Client: What surface does this nanobody cover on its target, the single-stranded DNA-binding protein from Selenomonas?

Target sequence: MNIWSGSGRLTKEPEVRYTKAGTCVCRLNIAVDDGYGEKKQTYFLPVTVWDKFGEVCSRSLVKGQKVTIAGKIAQHSYEKDGMKRSAIEIIAREVEFGEKPKGYTGSMDDDGREIPGHIVSDDDIPF

Starting nanobody: QVQLQESGGGLVQAGGSLRLSCAASAAINNRFVMGWYRQAPGKERAAAAAAFVGYRPYAADSVKGRFTISRDNAKNTVYLQMNSLKPEDTAVYYCAAYLLRYGGKEYWGQGTQVTVSS

Structure prediction before any mutation:
Amino acid sequence: MNIWSGSGRLTKEPEVRYTKAGTCVCRLNIAVDDGYGEKKQTYFLPVTVWDKFGEVCSRSLVKGQKVTIAGKIAQHSYEKDGMKRSAIEIIAREVEFGEKPKGYTGSMDDDGREIPGHIVSDDDIPF
Amino acid sequence: QVQLQESGGGLVQAGGSLRLSCAASAAINNRFVMGWYRQAPGKERAAAAAAFVGYRPYAADSVKGRFTISRDNAKNTVYLQMNSLKPEDTAVYYCAAYLLRYGGKEYWGQGTQVTVSS
């Protein structure tokens, strides 16, 4: 069993990349608080959202927005300065959108913030 | 399964306003992303560049600043407020919903006609 769930806020705008095969990879960087008062700790967790699900998240979420995520933990290896390293990430299966940051005015045309990357694609919409 | 039903379309004079509604058959909450799309007369839906008419500004210059999406989760309803309508806004407007999960389903309504006369 490999399950992670938690709530946090985006620390920056969603980041989108594409694999060589053209698959969307959306990265969410979230701050997750654990504990209370002076014992509170904040964890900064990378979340990966794949495919159409990732494109939707990248178009919909903004920096500072609260999310609740259910998914799994994955580990990958990489090399930096000639040394092998490992990192963990959360692979999102489900996302629930939470409250937007203070100062968000509600209209997407009014907010003036644009998410990098185009949100309308030539992907088949079966209709 | 989620069923979507659009309403509020009709005939309106250029410069006028309309408010479209999309009622959902199941609870629409923070687990869904909702949007509006349109298909102009004589064109296939998604065959021409579908104008994204929704809460995210794809916001083809043609609707930027004029259309606003809003949501009432208690009523399972999404709204499209359309202001300063132009004849080129004439189209069938479709409501769509996406379940916020990997491999999530897309749900579409049957559409509502909006006709803007000059």

Consultant: It covers a helix running from Lys52 to Ser60, the strand from Arg93 to Phe97, and nearby Trp50 and Asp51. Aromatic and other nonpolar side chains lie there among charged ones. Numbering is sequential along each chain, without an antibody scheme. The structures, and whether each change helps or hurts binding, are computed predictions that no measurement has confirmed.

Client: Binder Tyr102, in CDR3, rests on target Trp50 and Phe53, hydrogen-bonds to Asp51 and pairs its backbone with Arg93. What does Tyr102Pro do?

Consultant: It is predicted to be severely damaging, and no reliable bound arrangement emerges. Proline lacks both an aromatic ring and a backbone NH, so it probably undermines the packing and the strand pairing together.

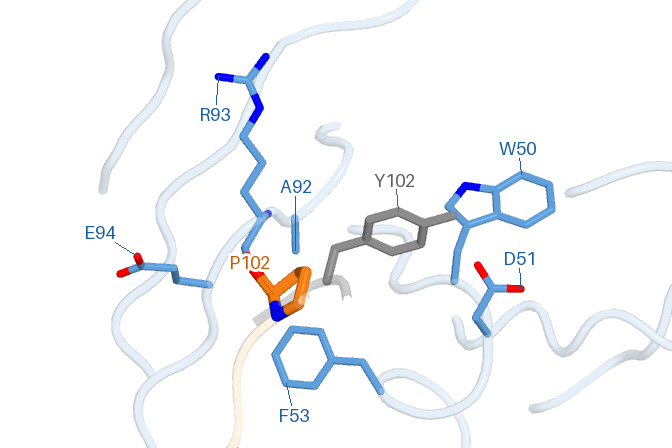
Tyr102Pro near target Trp50, Asp51, Phe53 and Arg93, with the old side chain gray, the new one orange and target residues blue. Each close-up shows one of several predicted models, with close polar atoms joined by dashes; the text counts only contacts that most of the models share.

Client: What about Pro57Asn in CDR2, where the proline only grazes target Met108 and Asp109?

Consultant: This is predicted to be advantageous and becomes the parent sequence. The binder repositions, Asn57 lies against target Lys100 and Tyr104, and framework Tyr37 gains a hydrogen bond to target Lys52. Replacing a rigid proline may let the loop settle better.

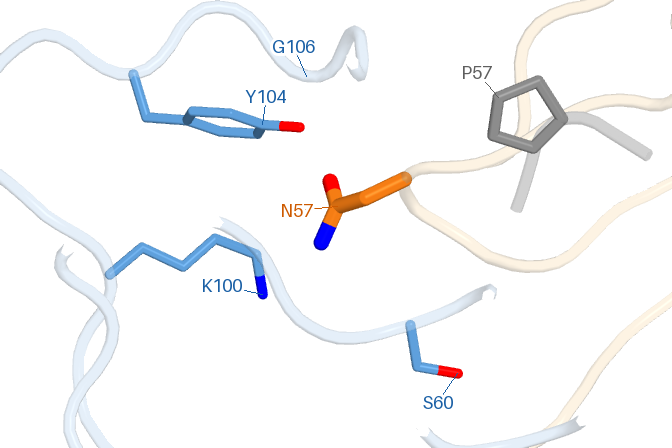
Pro57Asn near target Ser60, Lys100 and Tyr104, with the old binder overlaid on the new pose.

Client: Binder Leu100, in CDR3, now contacts target Phe53 and Phe97, while Tyr102 meets Trp50, Phe53, Phe127 and the Arg93 backbone. How does Leu100Met with Tyr102Glu fare?

Consultant: The pair is predicted to be damaging, so the parent stays. In a shifted pose, Met100 adds target Val56 and a backbone bond to Val95, but Glu102 gives up Trp50 and Phe127. Lost aromatic packing is a plausible cause, though the mutations are not separated.

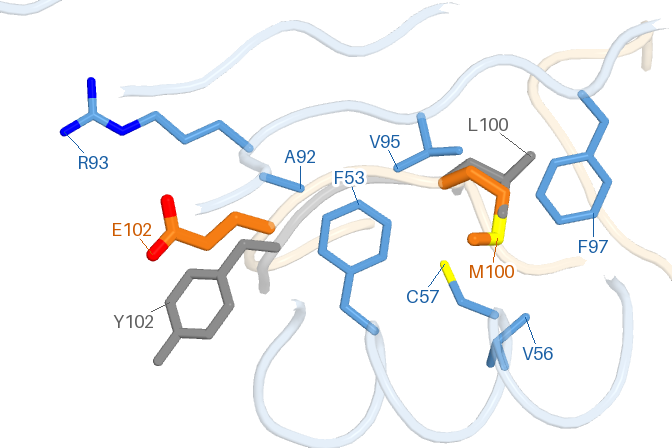
Leu100Met and Tyr102Glu near target Phe53, Val56, Arg93, Val95 and Phe97.

Client: Suppose Leu100Met and Tyr102Glu come with Tyr55Trp, whose CDR2 tyrosine sits on target Val56 and Arg59?

Consultant: That design is predicted to be severely damaging relative to the parent. The binder shifts, Trp55 keeps the same partners, and Glu102 forms a salt bridge with target Arg93. Since the pair alone costs less, tryptophan seems a poor fit at 55, although the contacts do not show why.

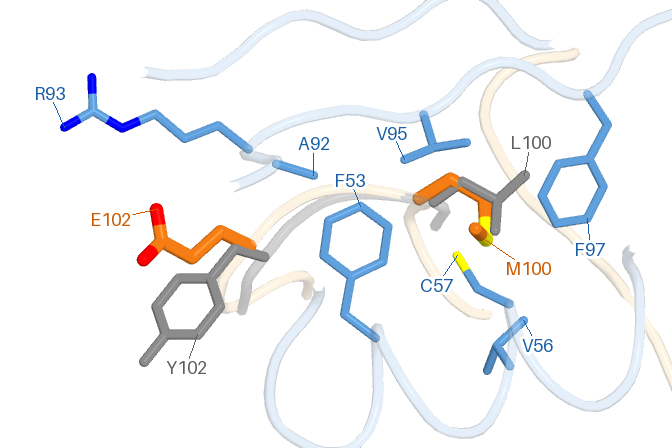
Leu100Met and Tyr102Glu near target Phe53, Arg93, Val95 and Phe97.

Client: Take Phe32Tyr in CDR1 with Phe52Val and Gly54Ala in CDR2. Of those, only Phe52 has a steady target contact, Arg59.

Consultant: Together they are predicted to be advantageous, and all are carried forward. Val52 still meets target Arg59, while Tyr32 and Ala54 make no lasting contact. As the pose adjusts, binder Arg31 reaches Glu96, Arg56 reaches Lys100, and Asn57 pairs its backbone with Arg59. The benefit may come indirectly through loop shape, and no single mutation can be credited.

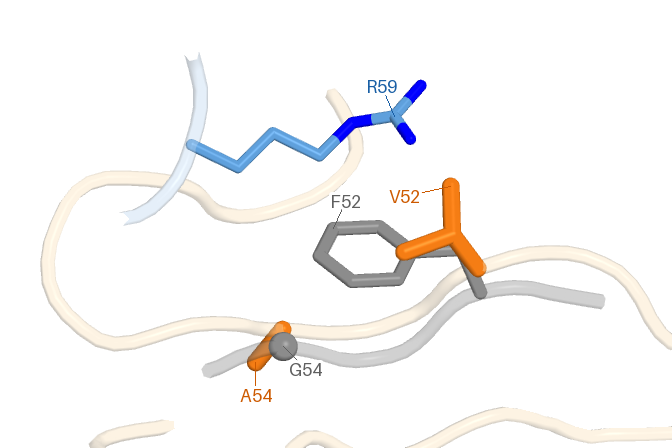
Phe52Val and Gly54Ala near target Arg59.

Client: And Val52His, Leu100Phe and Glu106Leu? Val52 touches target Arg59, Leu100 meets Phe97 and the Val95 backbone, and CDR3's Glu106 forms a salt bridge with Lys52.

Consultant: The combination is predicted to be highly damaging and yields no dependable pose. Leucine cannot keep the salt bridge, and phenylalanine may crowd the space beside the target strand, but the individual effects are unknown.

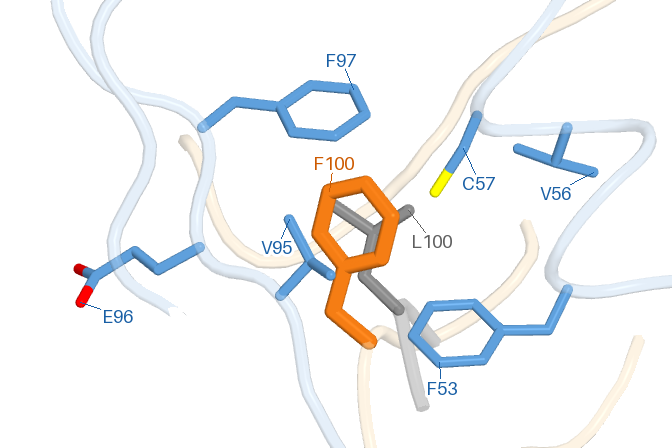
Leu100Phe near target Phe53, Val56, Val95 and Phe97, with the variant overlaid on the earlier pose.

Client: How about Tyr55Phe, Tyr58Ser and Tyr102Arg? Tyr55 covers target Val56 and Arg59, CDR2's Tyr58 also leans on Arg59, and Tyr102 meets Trp50, Phe53, Pro126, Phe127 and the Arg93 backbone.

Consultant: These are predicted to be very damaging. The binder moves, and Phe55, Ser58 and Val52 all leave target Arg59. Arg102 gains a salt bridge to Asp51 but loses Pro126 and Phe127, and binder Tyr37 and Arg56 lose their lysine partners. The new charge pair apparently cannot repay so much lost contact.

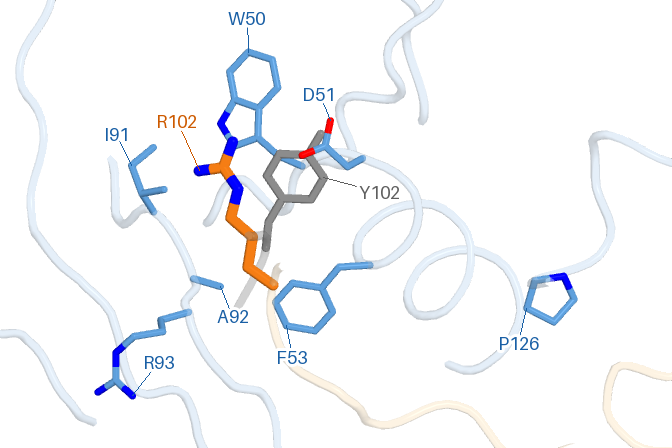
Tyr102Arg near target Trp50, Asp51, Phe53, Arg93 and Pro126.

Client: From those same contacts at 55 and 102, what follows from Tyr55Phe with Tyr102Glu?

Consultant: The predicted effect is strongly damaging. Despite a shift, Phe55 keeps target Val56 and Arg59. Glu102 bridges to Arg93 but abandons Trp50, Phe53, Pro126 and Phe127. That suggests the patch prefers a ring to a charge, though the missing hydroxyl at 55 could also matter.

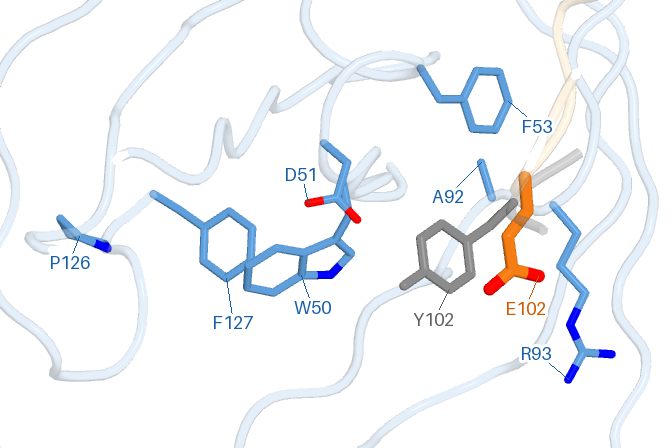
Tyr102Glu near target Trp50, Phe53, Arg93, Pro126 and Phe127.

Client: Binder Asn57 now hydrogen-bonds to the backbone of target Arg59, Ser60 and Leu61, and lies against Ser60 and Val62. What happens with Asn57Pro?

Consultant: Restoring proline is predicted to be severely damaging. It merely brushes target Arg59, Val62 and His118, and the displaced binder loses Tyr37's bond to Lys52 and Val52's contact with Arg59. Proline cannot donate hydrogen bonds, which the end of this helix seems to reward.

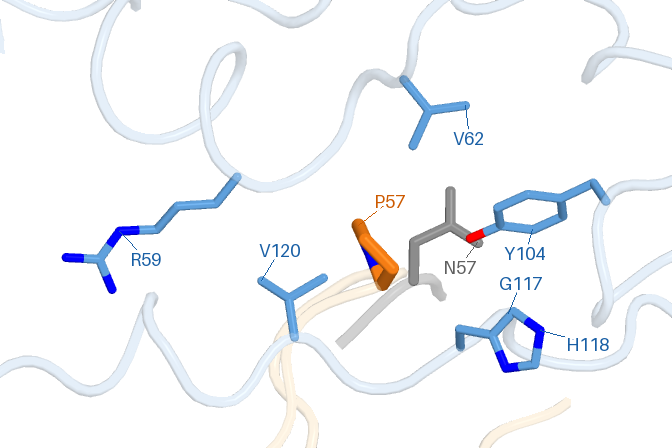
Asn57Pro near target Arg59, Val62 and His118, with the old binder overlaid on the new pose.

Client: Both Val52 and Tyr58 of the binder touch target Arg59. What of Val52Phe with Tyr58Gly?

Consultant: This is predicted to be heavily damaging. Phe52 retains Arg59, whereas Gly58 has no steady partner. Glycine removes a ring that can lie along arginine and may loosen the loop, but the bulkier residue at 52 may share the blame.

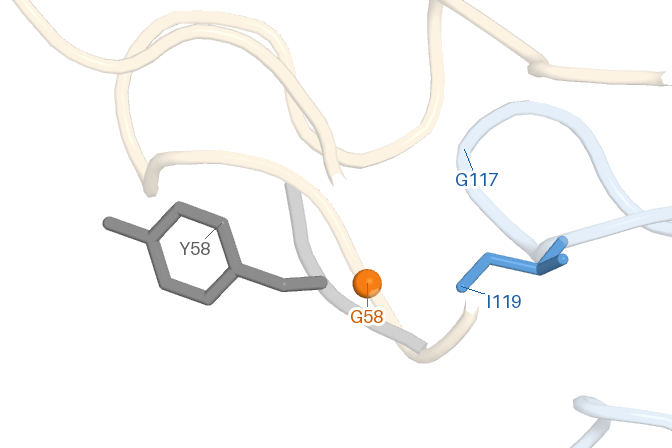
Tyr58Gly near target Gly117 and Ile119, with the old binder overlaid on the new pose.

Client: Consider Val33Ala with Arg56Tyr. Val33, in CDR1, contacts target Val56 and Phe97, and Arg56, in CDR2, lies against the like-charged Lys100.

Consultant: The pair is predicted to be advantageous and gives the new parent sequence. Ala33 keeps only Phe97. Tyr56 spreads over target Ser60, Val62 and Lys100 and pairs its backbone with Arg59, while binder Asn57 gains a hydrogen bond to Glu13. Trading repulsion for packing is the likely benefit, although alanine's share is unresolved.

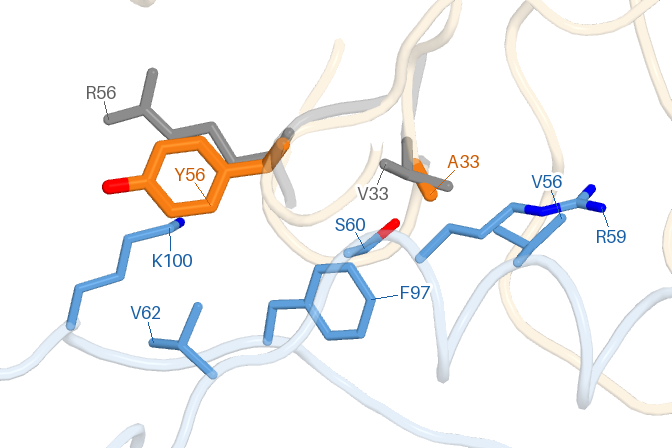
Arg56Tyr and Val33Ala near target Val56, Arg59, Ser60, Val62, Phe97 and Lys100.

Client: Binder Tyr98, in CDR3, lies on target Lys52, Phe53 and Val56 and hydrogen-bonds to the Phe53 backbone. How does Tyr98Asp compare?

Consultant: It is predicted to be severely damaging. Asp98 reaches only Val56, and binder Tyr55, Leu100 and Tyr102 lose target Val56, Phe53 and Trp50, respectively. The tyrosine probably anchors a nonpolar cluster that a short, charged side chain cannot support.

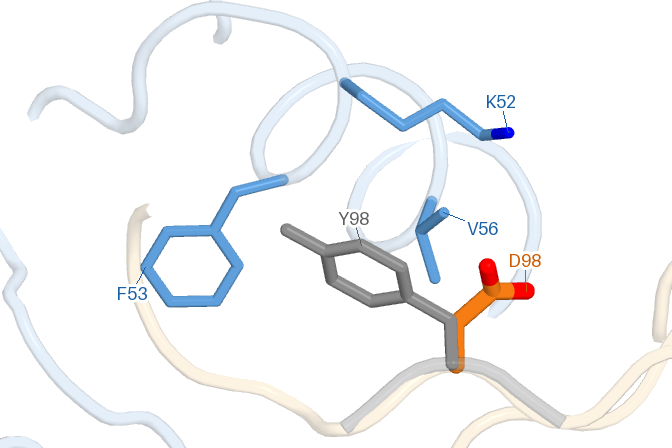
Tyr98Asp near target Lys52, Phe53 and Val56.

Client: What about Tyr102Trp? The tyrosine currently touches target Trp50, Asp51, Phe53, Pro126 and Phe127, and pairs with the Arg93 backbone.

Consultant: Tryptophan is predicted to be tolerated, with essentially no change, so the parent keeps tyrosine. Trp102 holds Phe53 and the backbone pairing and hydrogen-bonds to Asp51, though the other packing lapses. An aromatic ring bearing a hydrogen-bond donor appears sufficient.

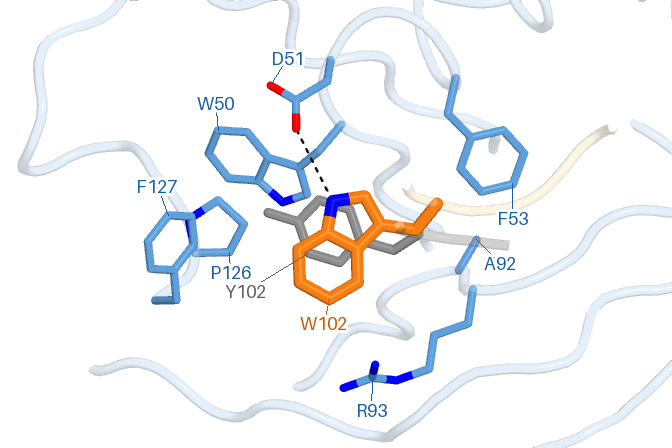
Tyr102Trp near target Trp50, Asp51, Phe53, Arg93, Pro126 and Phe127.

Client: And Tyr56Lys, given that Tyr56 covers target Ser60, Val62 and Lys100 and bonds to the Arg59 backbone?

Consultant: The prediction is that it is strongly damaging. The pose changes, and Lys56 retains only target Lys100, placing positive charges together. As with the earlier arginine, repulsion and poorer packing are the likely costs.

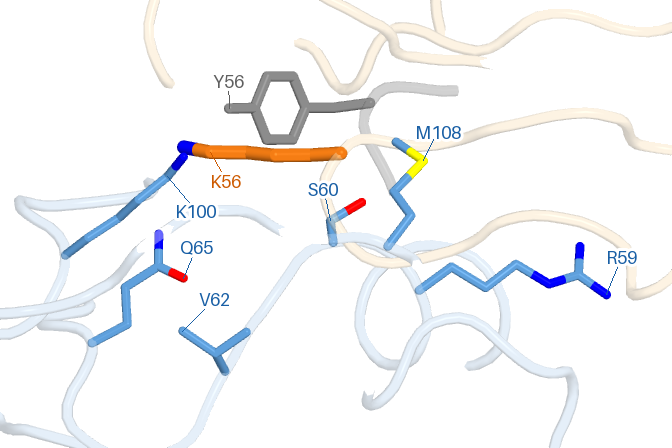
Tyr56Lys near target Arg59, Ser60, Val62 and Lys100.

Client: Binder Asn57 hydrogen-bonds to target Glu13 and the backbone of Arg59 and Leu61, and touches Ser60 and Val62. How does Asn57Leu do?

Consultant: Leucine is predicted to be very damaging. It rests against target Val62, Lys100 and Tyr104 without any of those hydrogen bonds, and binder Tyr56 trades Val62 for Phe97. Similar size evidently does not replace the amide's polar chemistry.

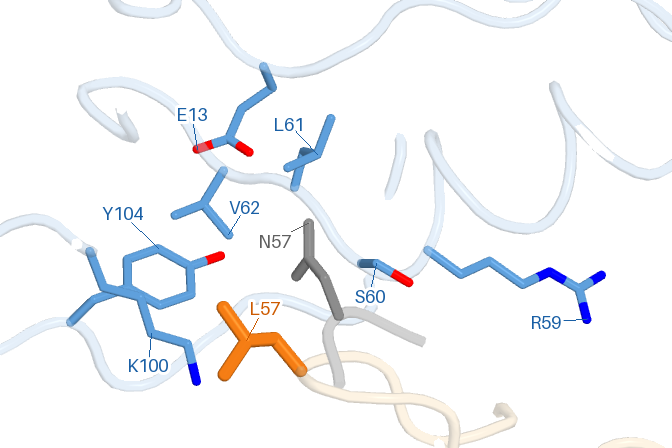
Asn57Leu near target Glu13, Arg59, Leu61, Val62, Lys100 and Tyr104.

Client: What if Tyr56Lys, Asn57Pro and Tyr98Ile come together? The first two positions grip the target from Arg59 to Val62, and Tyr98 covers Lys52, Phe53 and Val56.

Consultant: That is predicted to be severely damaging. In the altered pose, Lys56 hardly reaches the target, Pro57 touches Ser60 and Val62 without hydrogen bonds, and Ile98 keeps only Val56. Binder Ala33 and Leu100 also lose target Phe97 and Phe53. The mutations at 56 and 57 each hurt alone, so isoleucine's contribution is unclear.

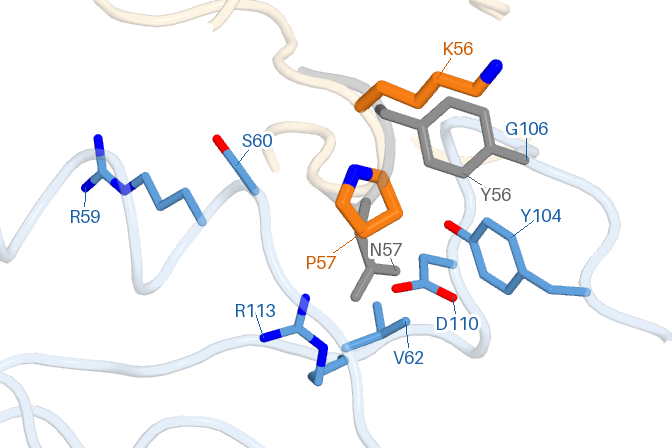
Asn57Pro and Tyr56Lys near target Arg59, Ser60 and Val62, with the old binder overlaid on the new pose.

Client: How about Asn57Asp, at the asparagine bonded to target Glu13, Arg59 and Leu61?

Consultant: It too is predicted to be highly damaging. Asp57 forms a salt bridge with target Lys100 instead, and as the binder moves, Tyr56 loses Val62 and Lys100 and Tyr37 loses Lys52. Aspartate matches asparagine's shape, but it probably fails as a donor and may be repelled by Glu13.

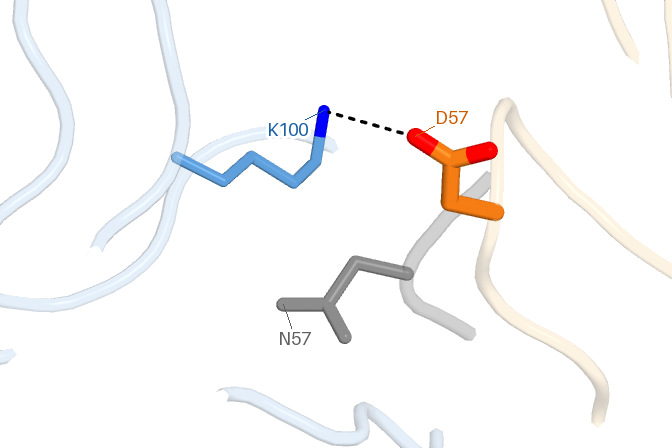
Asn57Asp near target Lys100, with the old binder overlaid on the new pose.

Client: Take Ala33Ser, Tyr55Asp and Tyr56Ile. Ala33 touches target Phe97, Tyr55 covers Val56 and Arg59, and Tyr56 spans Arg59, Ser60, Val62 and Lys100.

Consultant: The set is predicted to be strongly damaging. The binder shifts and Ser33 hydrogen-bonds to target Ser60, but Asp55 has no steady contact and Ile56 only skims the Lys100 region. Binder Tyr37 and Asn57 swap their hydrogen bonds for others. Losing both rings plausibly unseats CDR2, though no mutation is isolated.

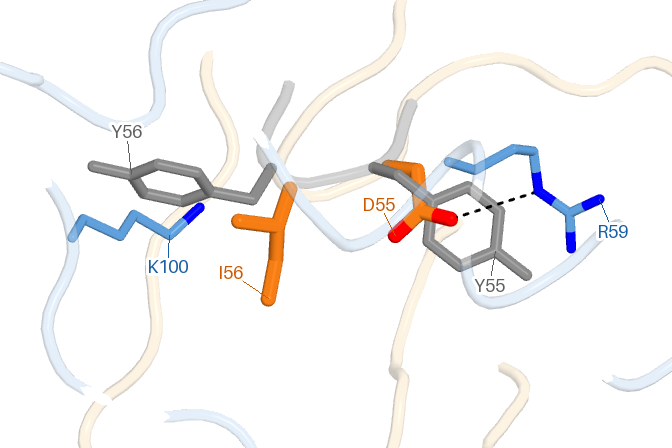
Tyr56Ile and Tyr55Asp near target Arg59 and Lys100, with the old binder overlaid on the new pose.

Client: Which design is best overall?

Consultant: The parent sequence carrying Phe32Tyr, Val33Ala, Phe52Val, Gly54Ala, Arg56Tyr and Pro57Asn. It is predicted to be greatly advantageous over the start, with a confidently modelled interface.

Final nanobody: QVQLQESGGGLVQAGGSLRLSCAASAAINNRYAMGWYRQAPGKERAAAAAAVVAYYNYAADSVKGRFTISRDNAKNTVYLQMNSLKPEDTAVYYCAAYLLRYGGKEYWGQGTQVTVSS

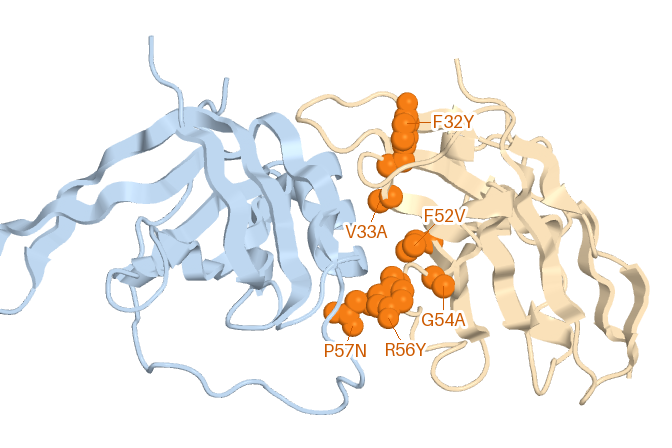
The whole final complex, with the target pale blue, the binder pale orange and side chains that differ from the start as orange spheres.

Client: So what does this target want from a binder?

Consultant: In CDR3, the predictions favor tyrosine at 98 against the helix, and tyrosine or tryptophan at 102 beside target Phe53 and Asp51. Binder Asn30, Leu100 and Tyr102 pair with the target strand's backbone, while Arg101 and Glu106 form salt bridges with Glu94 and Lys52, although those bridges are never tested alone.

In CDR2, they favor an uncharged ring at 56 beside target Val62 and Lys100, and asparagine at 57 to hydrogen-bond with Glu13 and the end of the helix. Tyrosines at 55 and 58 around target Arg59 also look worth keeping, on evidence from combined mutations.

They disfavor proline at 57 or 102, leucine or aspartate at 57, positive charge at 56 and aspartate at 98. In these models, no design that gains a salt bridge at the cost of aromatic packing or asparagine's hydrogen bonds comes out ahead.